# Fitting a minibinder to an L,D-transpeptidase domain

How can a small protein cover a surface that is both oily and charged? This site on an L,D-TPase catalytic domain-containing protein sets a short, largely hydrophobic helix among loops bearing aromatic rings, charges and backbone polar groups. A binder must shield the oily parts from water while offering partners to any polar groups it buries.

Target sequence: MQRLFVLMLTTLVSLPAWAEATLVQVDKSERRMTVFEGDQILASYHIALGGNPQGHKQQEGDEKTPEGSYVLDYIKEDSAYHKAMHISYPDQADQRNAKARGVSPGGFIMIHGQRNGLGWLSGIVQHFNWTDGCIALTNKEMDEFVALVPIGTPIRIDW

Starting minibinder, 73 residues: GGSDFDFLDPVYPLSREQMFEFLRENAEQSWNYLVDNGYLSPDDDEKRALFYALLEADGEERFAEIARRLAQQ

Predicted starting complex, target first:
């Protein structure tokens, strides 16, 4: 009786090895990124953001991480930051807003790992918003993220 | 972060420059934190030397050179 009950409890808390994300949610104010499959949390990460993270990114160089709904639309396996997955900023609305203001919206906003060779610093540096607007994970977290999150997954980023 | 590590989990954002200032001002504490929390081995003398060299790097080019050396390990 006890062995069967324990095995059932172990099975209920196990995640399948082939689980795939359907949504990525970023809470910038809590510096947290959560990976969902439906209503189930697959992973949750403490993240680093751009150095001026409050508010939606308005232009190149503002050090803001974008806010809103985007798509994770490609992976860069050969990255100076371990691996990277692209966030589809700027979208058409971002481009129109930047044009109306006479500025570049910027781009190449990624989710990525640590600078190559510096992954062992992640225990400290992830307590800081050290990026130029990207979202940074540890290298181990980035490997897990790429394994869980298929290209085309929506991402929602809020303060 | 919790209340026990407030300076390592700041309420407001800190820039990359402020991060390096923190690491320079708290170099030994930062190294010990990384060792104590299993991010690296206390016996890794090469990484220890590179950590201190990285903190003394004068400019992005020197920083990038040290980071490249670390990536070859």
């Amino acid at each position: 009786m006890q062995r069967l009950f324990v095995l059932m409890l172990t099975t209920l808390v196990s995640l399948p090895a082939w689980a795939e994300a359907t949504l990525v949610q970023v809470d910038k104010s809590e510096r947290r990124m959560t990976v969902f499959e439906g209503d189930q949390i697959l992973a949750s990460y403490h993240i680093a953001l751009g150095g001026n993270p409050q508010g939606h990114k308005q232009q190149e160089g503002d050090e803001k991480t974008p806010e809103g709904s985007y798509v994770l639309d490609y992976i860069k396996e050969d990255s100076a930051y371990h691996k990277a997955m692209h966030i589809s900023y700027p979208d058409q609305a971002d481009q129109r807003n930047a044009k109306a203001r006479g500025v570049s919206p910027g781009g190449f906003i990624m989710i990525h790992g640590q600078r190559n060779g510096l992954g062992w610093l992640s225990g400290i540096v992830q307590h800081f918003n050290w990026t130029d607007g990207c979202i940074a994970l540890t290298n181990k977290e980035m490997d897990e993220f790429v394994a869980l999150v298929p290209i085309g997954t929506p991402i929602r980023i809020d303060w | 972060g919790g209340s026990d590590f407030d300076f390592l989990d700041p309420v407001y954002p800190l820039s990359r420059e402020q991060m390096f200032e923190f690491l320079r001002e708290n170099a030994e504490q930062s190294w010990n934190y990384l060792v104590d929390n299993g991010y690296l081995s206390p016996d890794d003398d090469e990484k220890r030397a590179l950590f201190y060299a990285l903190l003394e790097a004068d400019g992005e080019e020197r920083f990038a050179e040290i980071a490249r050396r670390l990536a070859q390990q």

All structures and outcomes here are computed rather than measured, with each mutation judged by its modelled interface. Each variant is built on, and compared with, the best design so far, called the incumbent.

## The binder's three helices

What does Tyr33→Arg do in the binder's helix 1?

Prediction: The variant underperforms in silico. Neither it nor the starting design can be placed reliably on the target, so contacts cannot explain the cost of trading an aromatic ring for a positive charge.

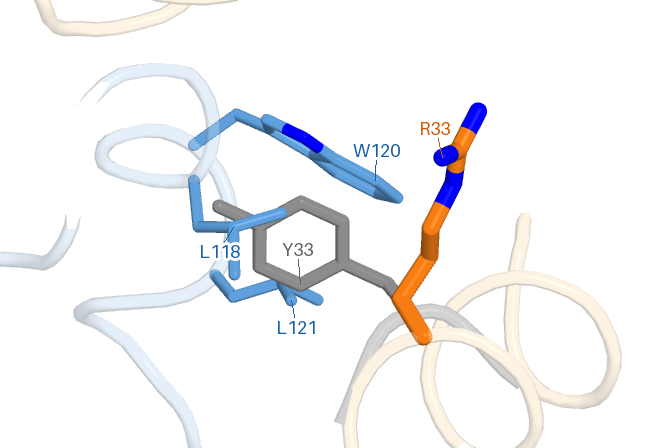
Tyr33→Arg near target Leu118, Trp120 and Leu121, with the old binder overlaid on the new pose (old side chain gray, new orange, target residues blue). Each close-up shows one of several predicted models, with close polar atoms joined by dashes; the text goes by what most predictions agree on, which may be fewer bonds.

How does the neighbouring mutation Leu34→Tyr fare?

Prediction: Predicted affinity decreases. Tyrosine is bulkier than leucine and adds a hydroxyl, but the binding geometry is too uncertain to blame either feature.

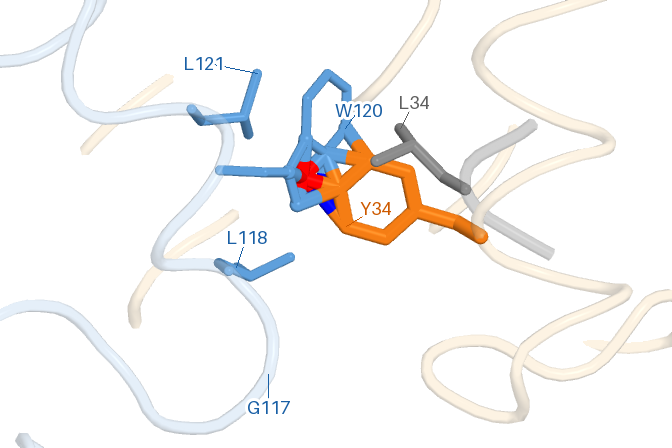
Overlay of Leu34→Tyr near target Gly117, Leu118, Trp120 and Leu121.

What follows from Phe51→Glu in helix 2?

Prediction: This variant is predicted to bind more weakly. Putting a charge in place of a hydrophobic ring could disturb packing, although there is no dependable pose to confirm it.

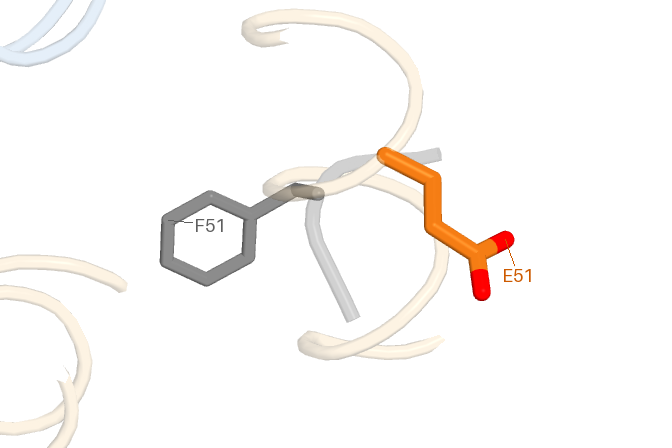
Phe51→Glu, with the old binder overlaid on the new pose.

What if helix 1 takes Met19→Trp and Phe22→Met together?

Prediction: The pair underperforms in silico. One position gains a large ring while the other loses one. The docking remains unresolved, and the two effects cannot be separated.

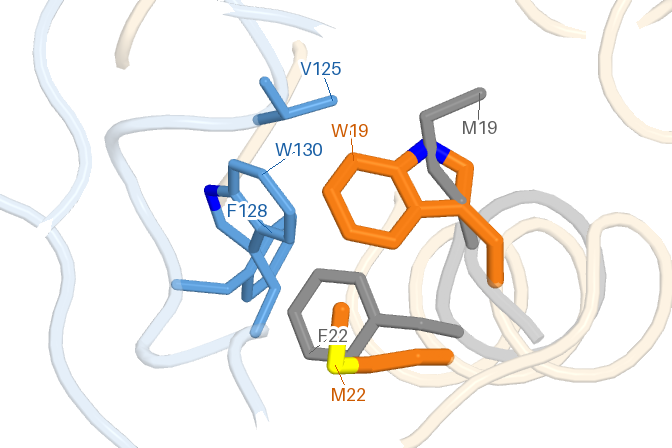
Overlay of Met19→Trp and Phe22→Met near target Val125, Phe128 and Trp130.

How does helix 3 respond to Glu60→Phe?

Prediction: Predicted affinity falls, and the starting design remains the incumbent. An acid becomes an oily ring, but without a trustworthy pose the cause stays open.

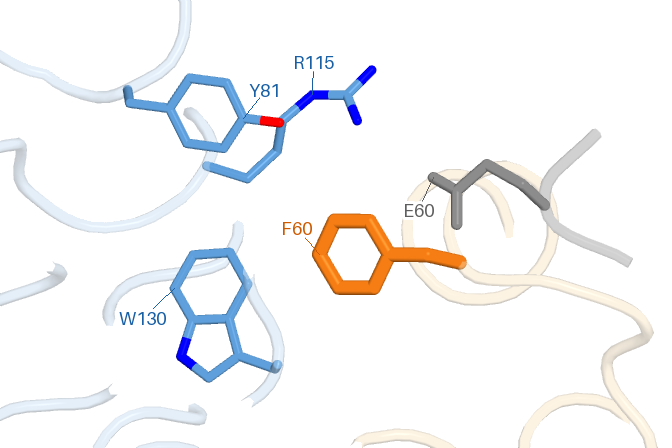
Overlay of Glu60→Phe near target Tyr81, Arg115 and Trp130.

Further along helix 3, what does Leu70→Ala do?

Prediction: Predicted affinity increases greatly, and this variant becomes the incumbent. The binder now adopts a well-defined pose, yet its Ala70 makes no consistent contact with the target. The gain may therefore come from removing bulk: leucine perhaps keeps the helix from settling into place.

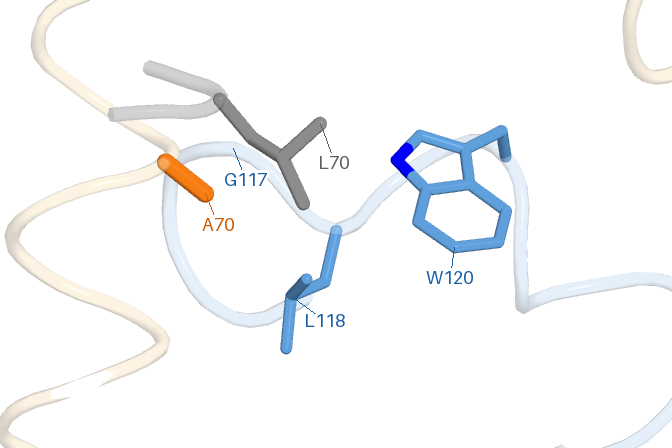
Leu70→Ala near target Gly117, Leu118 and Trp120.

With Ala70 in place, what comes of Glu60→Asp in the same helix?

Prediction: Predicted affinity is essentially unchanged, so Glu60 stays. Glutamate forms a salt bridge with target Arg115, whereas aspartate, one methylene shorter, holds no lasting target contact. The bridge seems to contribute little, as is common for ion pairs that compete with water.

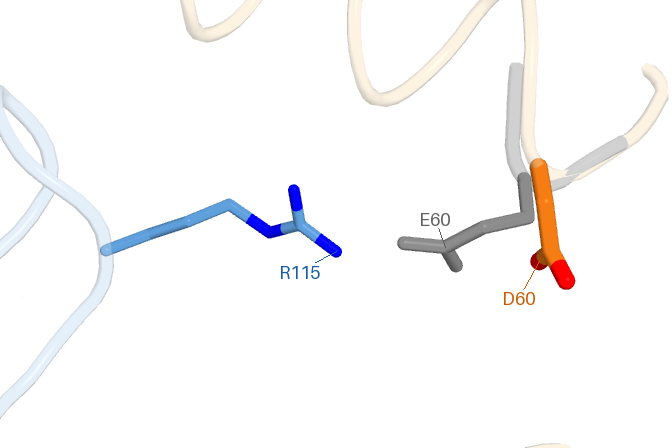
Glu60→Asp beside target Arg115.

## Where the opening loop meets helix 1

What is the effect of Ser15→Asn, in the loop just before helix 1?

Prediction: The variant is predicted to bind more tightly and is carried forward. Serine only grazes target Gly51, Phe128 and Asn129, while asparagine rests against Gly51. Glycine leaves its backbone accessible, and the longer side chain plausibly fits that surface better. The gain comes even though binder Leu8 loses contact with target Phe128.

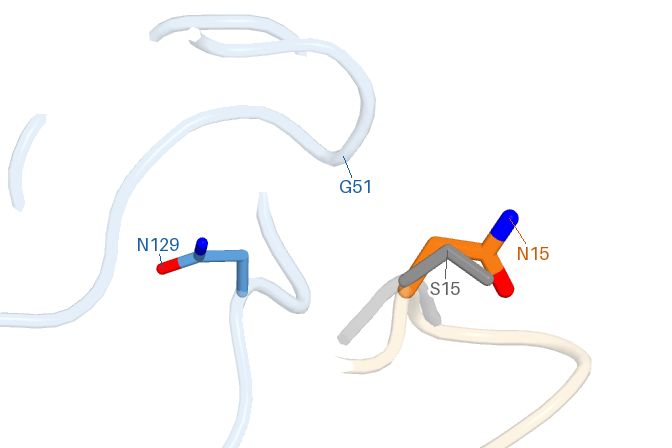
Ser15→Asn near target Gly51 and Asn129.

How do Arg16→Asp in helix 1 and Leu54→Val in helix 2 fare together?

Prediction: They underperform by a wide margin in silico, and neither is kept. Arg16 lies against target Trp130, hydrogen-bonds to its backbone and forms a salt bridge with target Asp132. Aspartate retains only the packing and brings a negative charge toward another acid.

Val54 still meets target Leu118, as leucine does, while binder Asp9 loses its salt bridge to target Arg31. The contacts suggest position 16 as the main cause, but this variant does not isolate it.

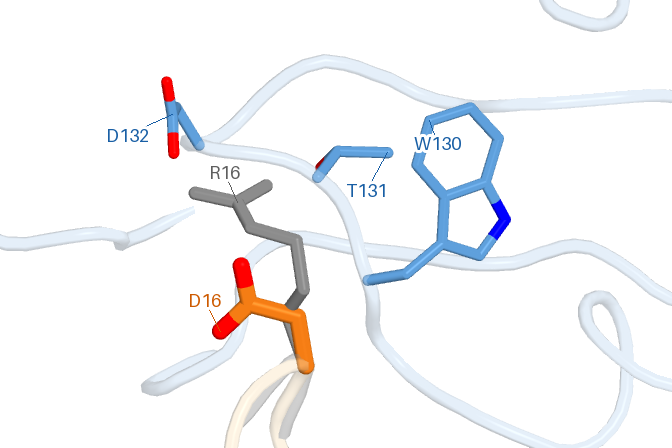
Arg16→Asp near target Trp130, Thr131 and Asp132.

## Helix 2 and the loop before it

What happens with Leu40→Val in the loop and Lys47→His in helix 2?

Prediction: The variant outperforms the incumbent in silico and replaces it. Both positions touch target Trp120 before and after, but histidine adds a hydrogen bond to it. A compact polar ring may suit tryptophan, which offers both a flat face and hydrogen-bonding groups.

Elsewhere, binder Arg16 gains a backbone-to-backbone hydrogen bond with target Asn129, while binder Asp9 and Leu34 lose their respective contacts with target Arg31 and Gly123. Neither mutation can take sole credit.

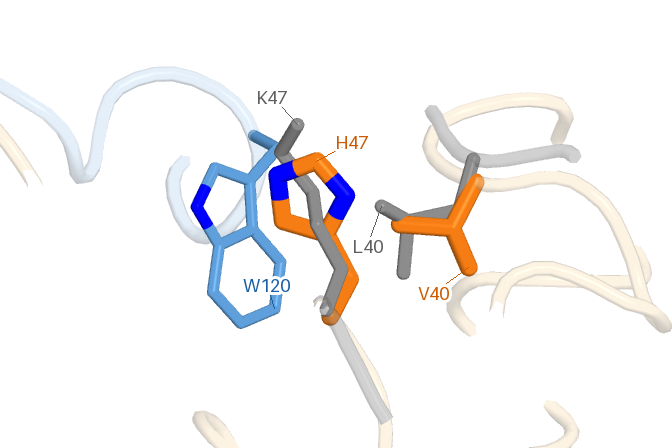
Lys47→His and Leu40→Val around target Trp120.

## The outer stretch of the opening loop

What does the loop mutation Leu8→Val change?

Prediction: The variant performs about as well as the incumbent in silico and is not adopted. In the incumbent, Leu8 reaches target His127 and Phe128. The shorter valine keeps only His127, suggesting that this position's contact with Phe128 is dispensable.

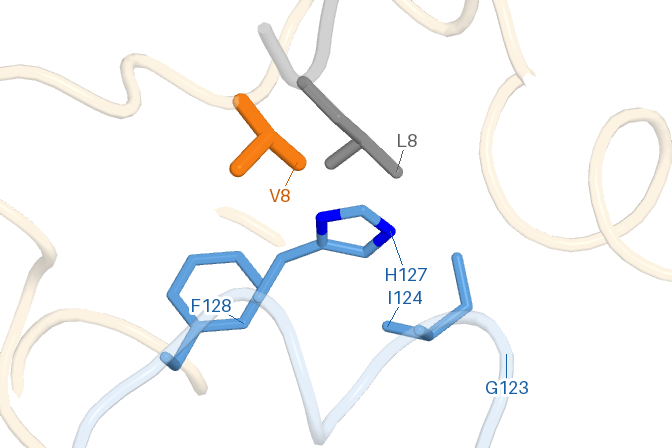
Leu8→Val near target Gly123, Ile124, His127 and Phe128.

And what about Leu8→Ser?

Prediction: Predicted affinity again holds level, and Leu8 stays. The small, polar serine keeps neither target contact, and the backbone bond between binder Arg16 and target Asn129 also disappears. These interactions apparently matter less than their presence in a model suggests.

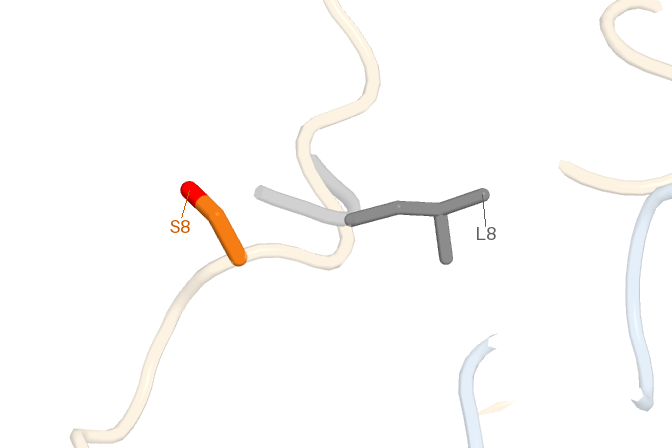
Leu8→Ser, with the old binder overlaid on the new pose.

## The helical faces turned toward the target

What results from Arg16→His in helix 1 combined with Phe51→Asp in helix 2?

Prediction: Predicted affinity decreases sharply, so the incumbent stands. Histidine loses arginine's hydrogen bonds and salt bridge, merely brushing target Arg115, Asn129 and Trp130. Asp51 still touches target Trp120 but gives up Leu121, and it sets a charge against a hydrophobic patch.

Binder Pro13 also leaves target Arg31. New contacts from binder Tyr33 to target Gly123 and binder Leu54 to target Trp120 do not compensate. Either mutation, or both, could be responsible.

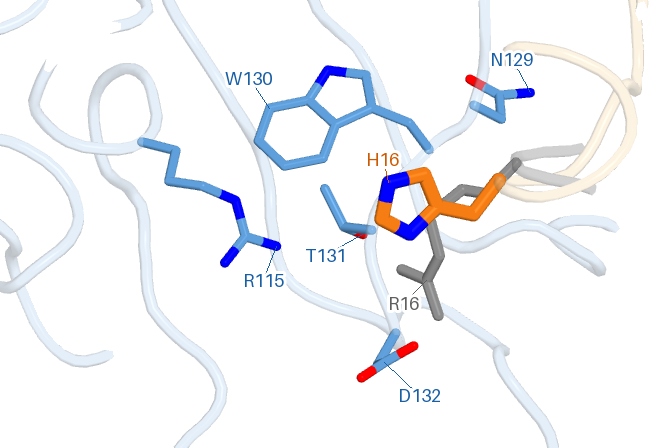
Arg16→His near target Arg115, Asn129, Trp130 and Asp132.

How does Ala67→Trp in helix 3 compare?

Prediction: It is predicted to bind more weakly and is set aside. Alanine nestles against target Arg115 and Leu118, whereas tryptophan keeps only Leu118. Binder Leu50 picks up target Leu118, and binder Arg16 loses its backbone bond to target Asn129. The large ring probably shifts the binder where a methyl group allows a close fit.

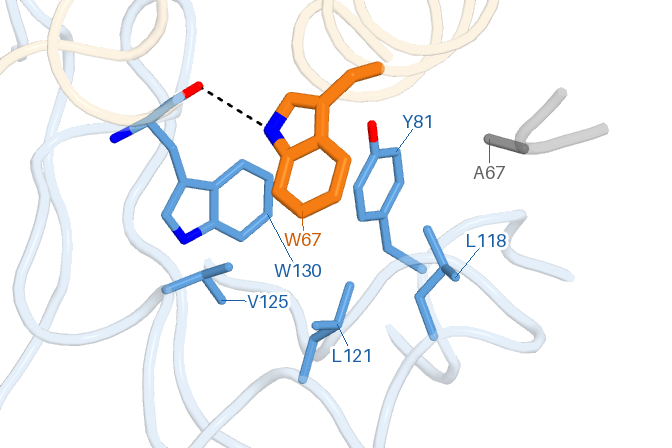
Overlay of Ala67→Trp near target Tyr81, Leu118, Leu121, Val125 and Trp130.

What comes of pairing Leu8→Ala in the loop with Phe63→Ile in helix 3?

Prediction: Predicted affinity scarcely moves, and the incumbent is retained. Ala8 loses target Phe128 and only skims His127. Phe63 sits against target Arg115 and Leu118, but isoleucine makes just a glancing contact with Arg115.

Binder Ala70 now meets target Gly117, while the backbone bond from binder Arg16 to target Asn129 is lost. The missing contacts may be minor, or a small repositioning may offset them.

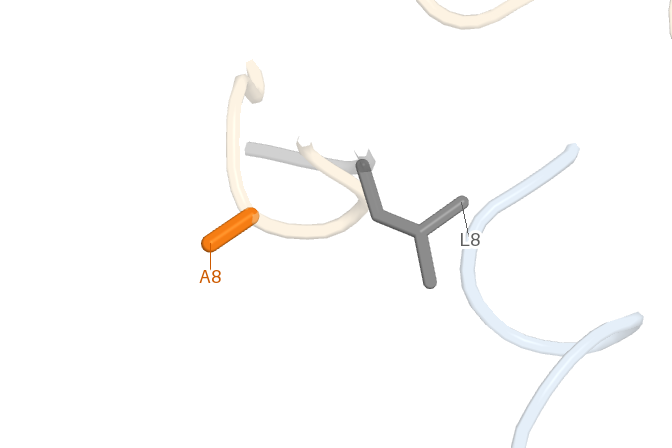
Leu8→Ala, with the old binder overlaid on the new pose.

What does Arg16→Tyr do on its own in helix 1?

Prediction: The variant is predicted to bind far more weakly, so Arg16 stays. Tyrosine still lies against target Trp130 but loses the hydrogen bonds to the Asn129 and Trp130 backbones and the salt bridge to Asp132. Binder Ala67 also parts from target Arg115.

This mutation isolates position 16 and suggests that packing alone is insufficient there. Aspartate, histidine and tyrosine all lack arginine's combination of reach, positive charge and hydrogen-bond donors.

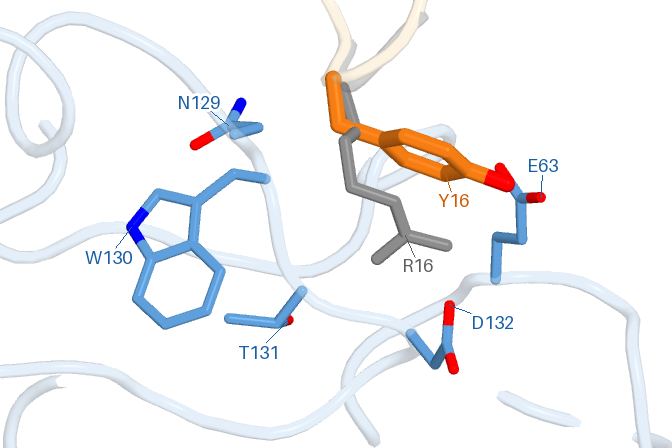
Arg16→Tyr near target Glu63, Asn129, Trp130 and Asp132.

## The whole interface

The best design of the series carries Ser15→Asn, Leu40→Val, Lys47→His and Leu70→Ala. It far outperforms the starting design in silico, and its interface is modelled with confidence.

Final sequence: GGSDFDFLDPVYPLNREQMFEFLRENAEQSWNYLVDNGYVSPDDDEHRALFYALLEADGEERFAEIARRAAQQ

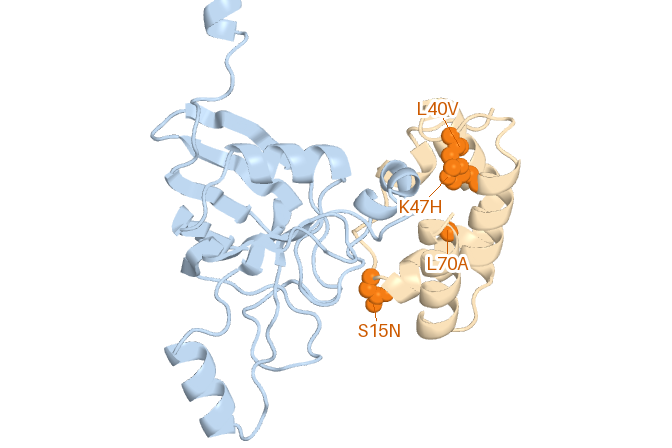
The final complex, with the target pale blue, the binder pale orange and side chains that differ from the start as orange spheres.

So what does this target want from a binder? Among the polar contacts, the predictions most clearly favor arginine at binder position 16, where it engages both Trp130 and Asp132 of the target. Beside it, they prefer Asn15 to serine against target Gly51, while binder Leu14 pairs its backbone with target Asn129.

The favored design also covers the target's hydrophobic patch with largely nonpolar side chains. Binder Met19 and Phe22 meet target Phe128, and binder Leu23, Tyr33 and Leu34 gather at target Ile124. Binder Val40, Leu50 and Phe51 surround target Trp120, with His47 supplying a hydrogen bond. These roles rest mainly on the modelled contacts, since few are tested singly in a reliable pose.

On helix 3, the predictions favor small side chains, with alanine at both 67 and 70, while position 8 tolerates valine or serine and position 60 accepts either acid. They argue against bulk at 67 or 70, an acid at 51 and, above all, giving up the arginine at 16.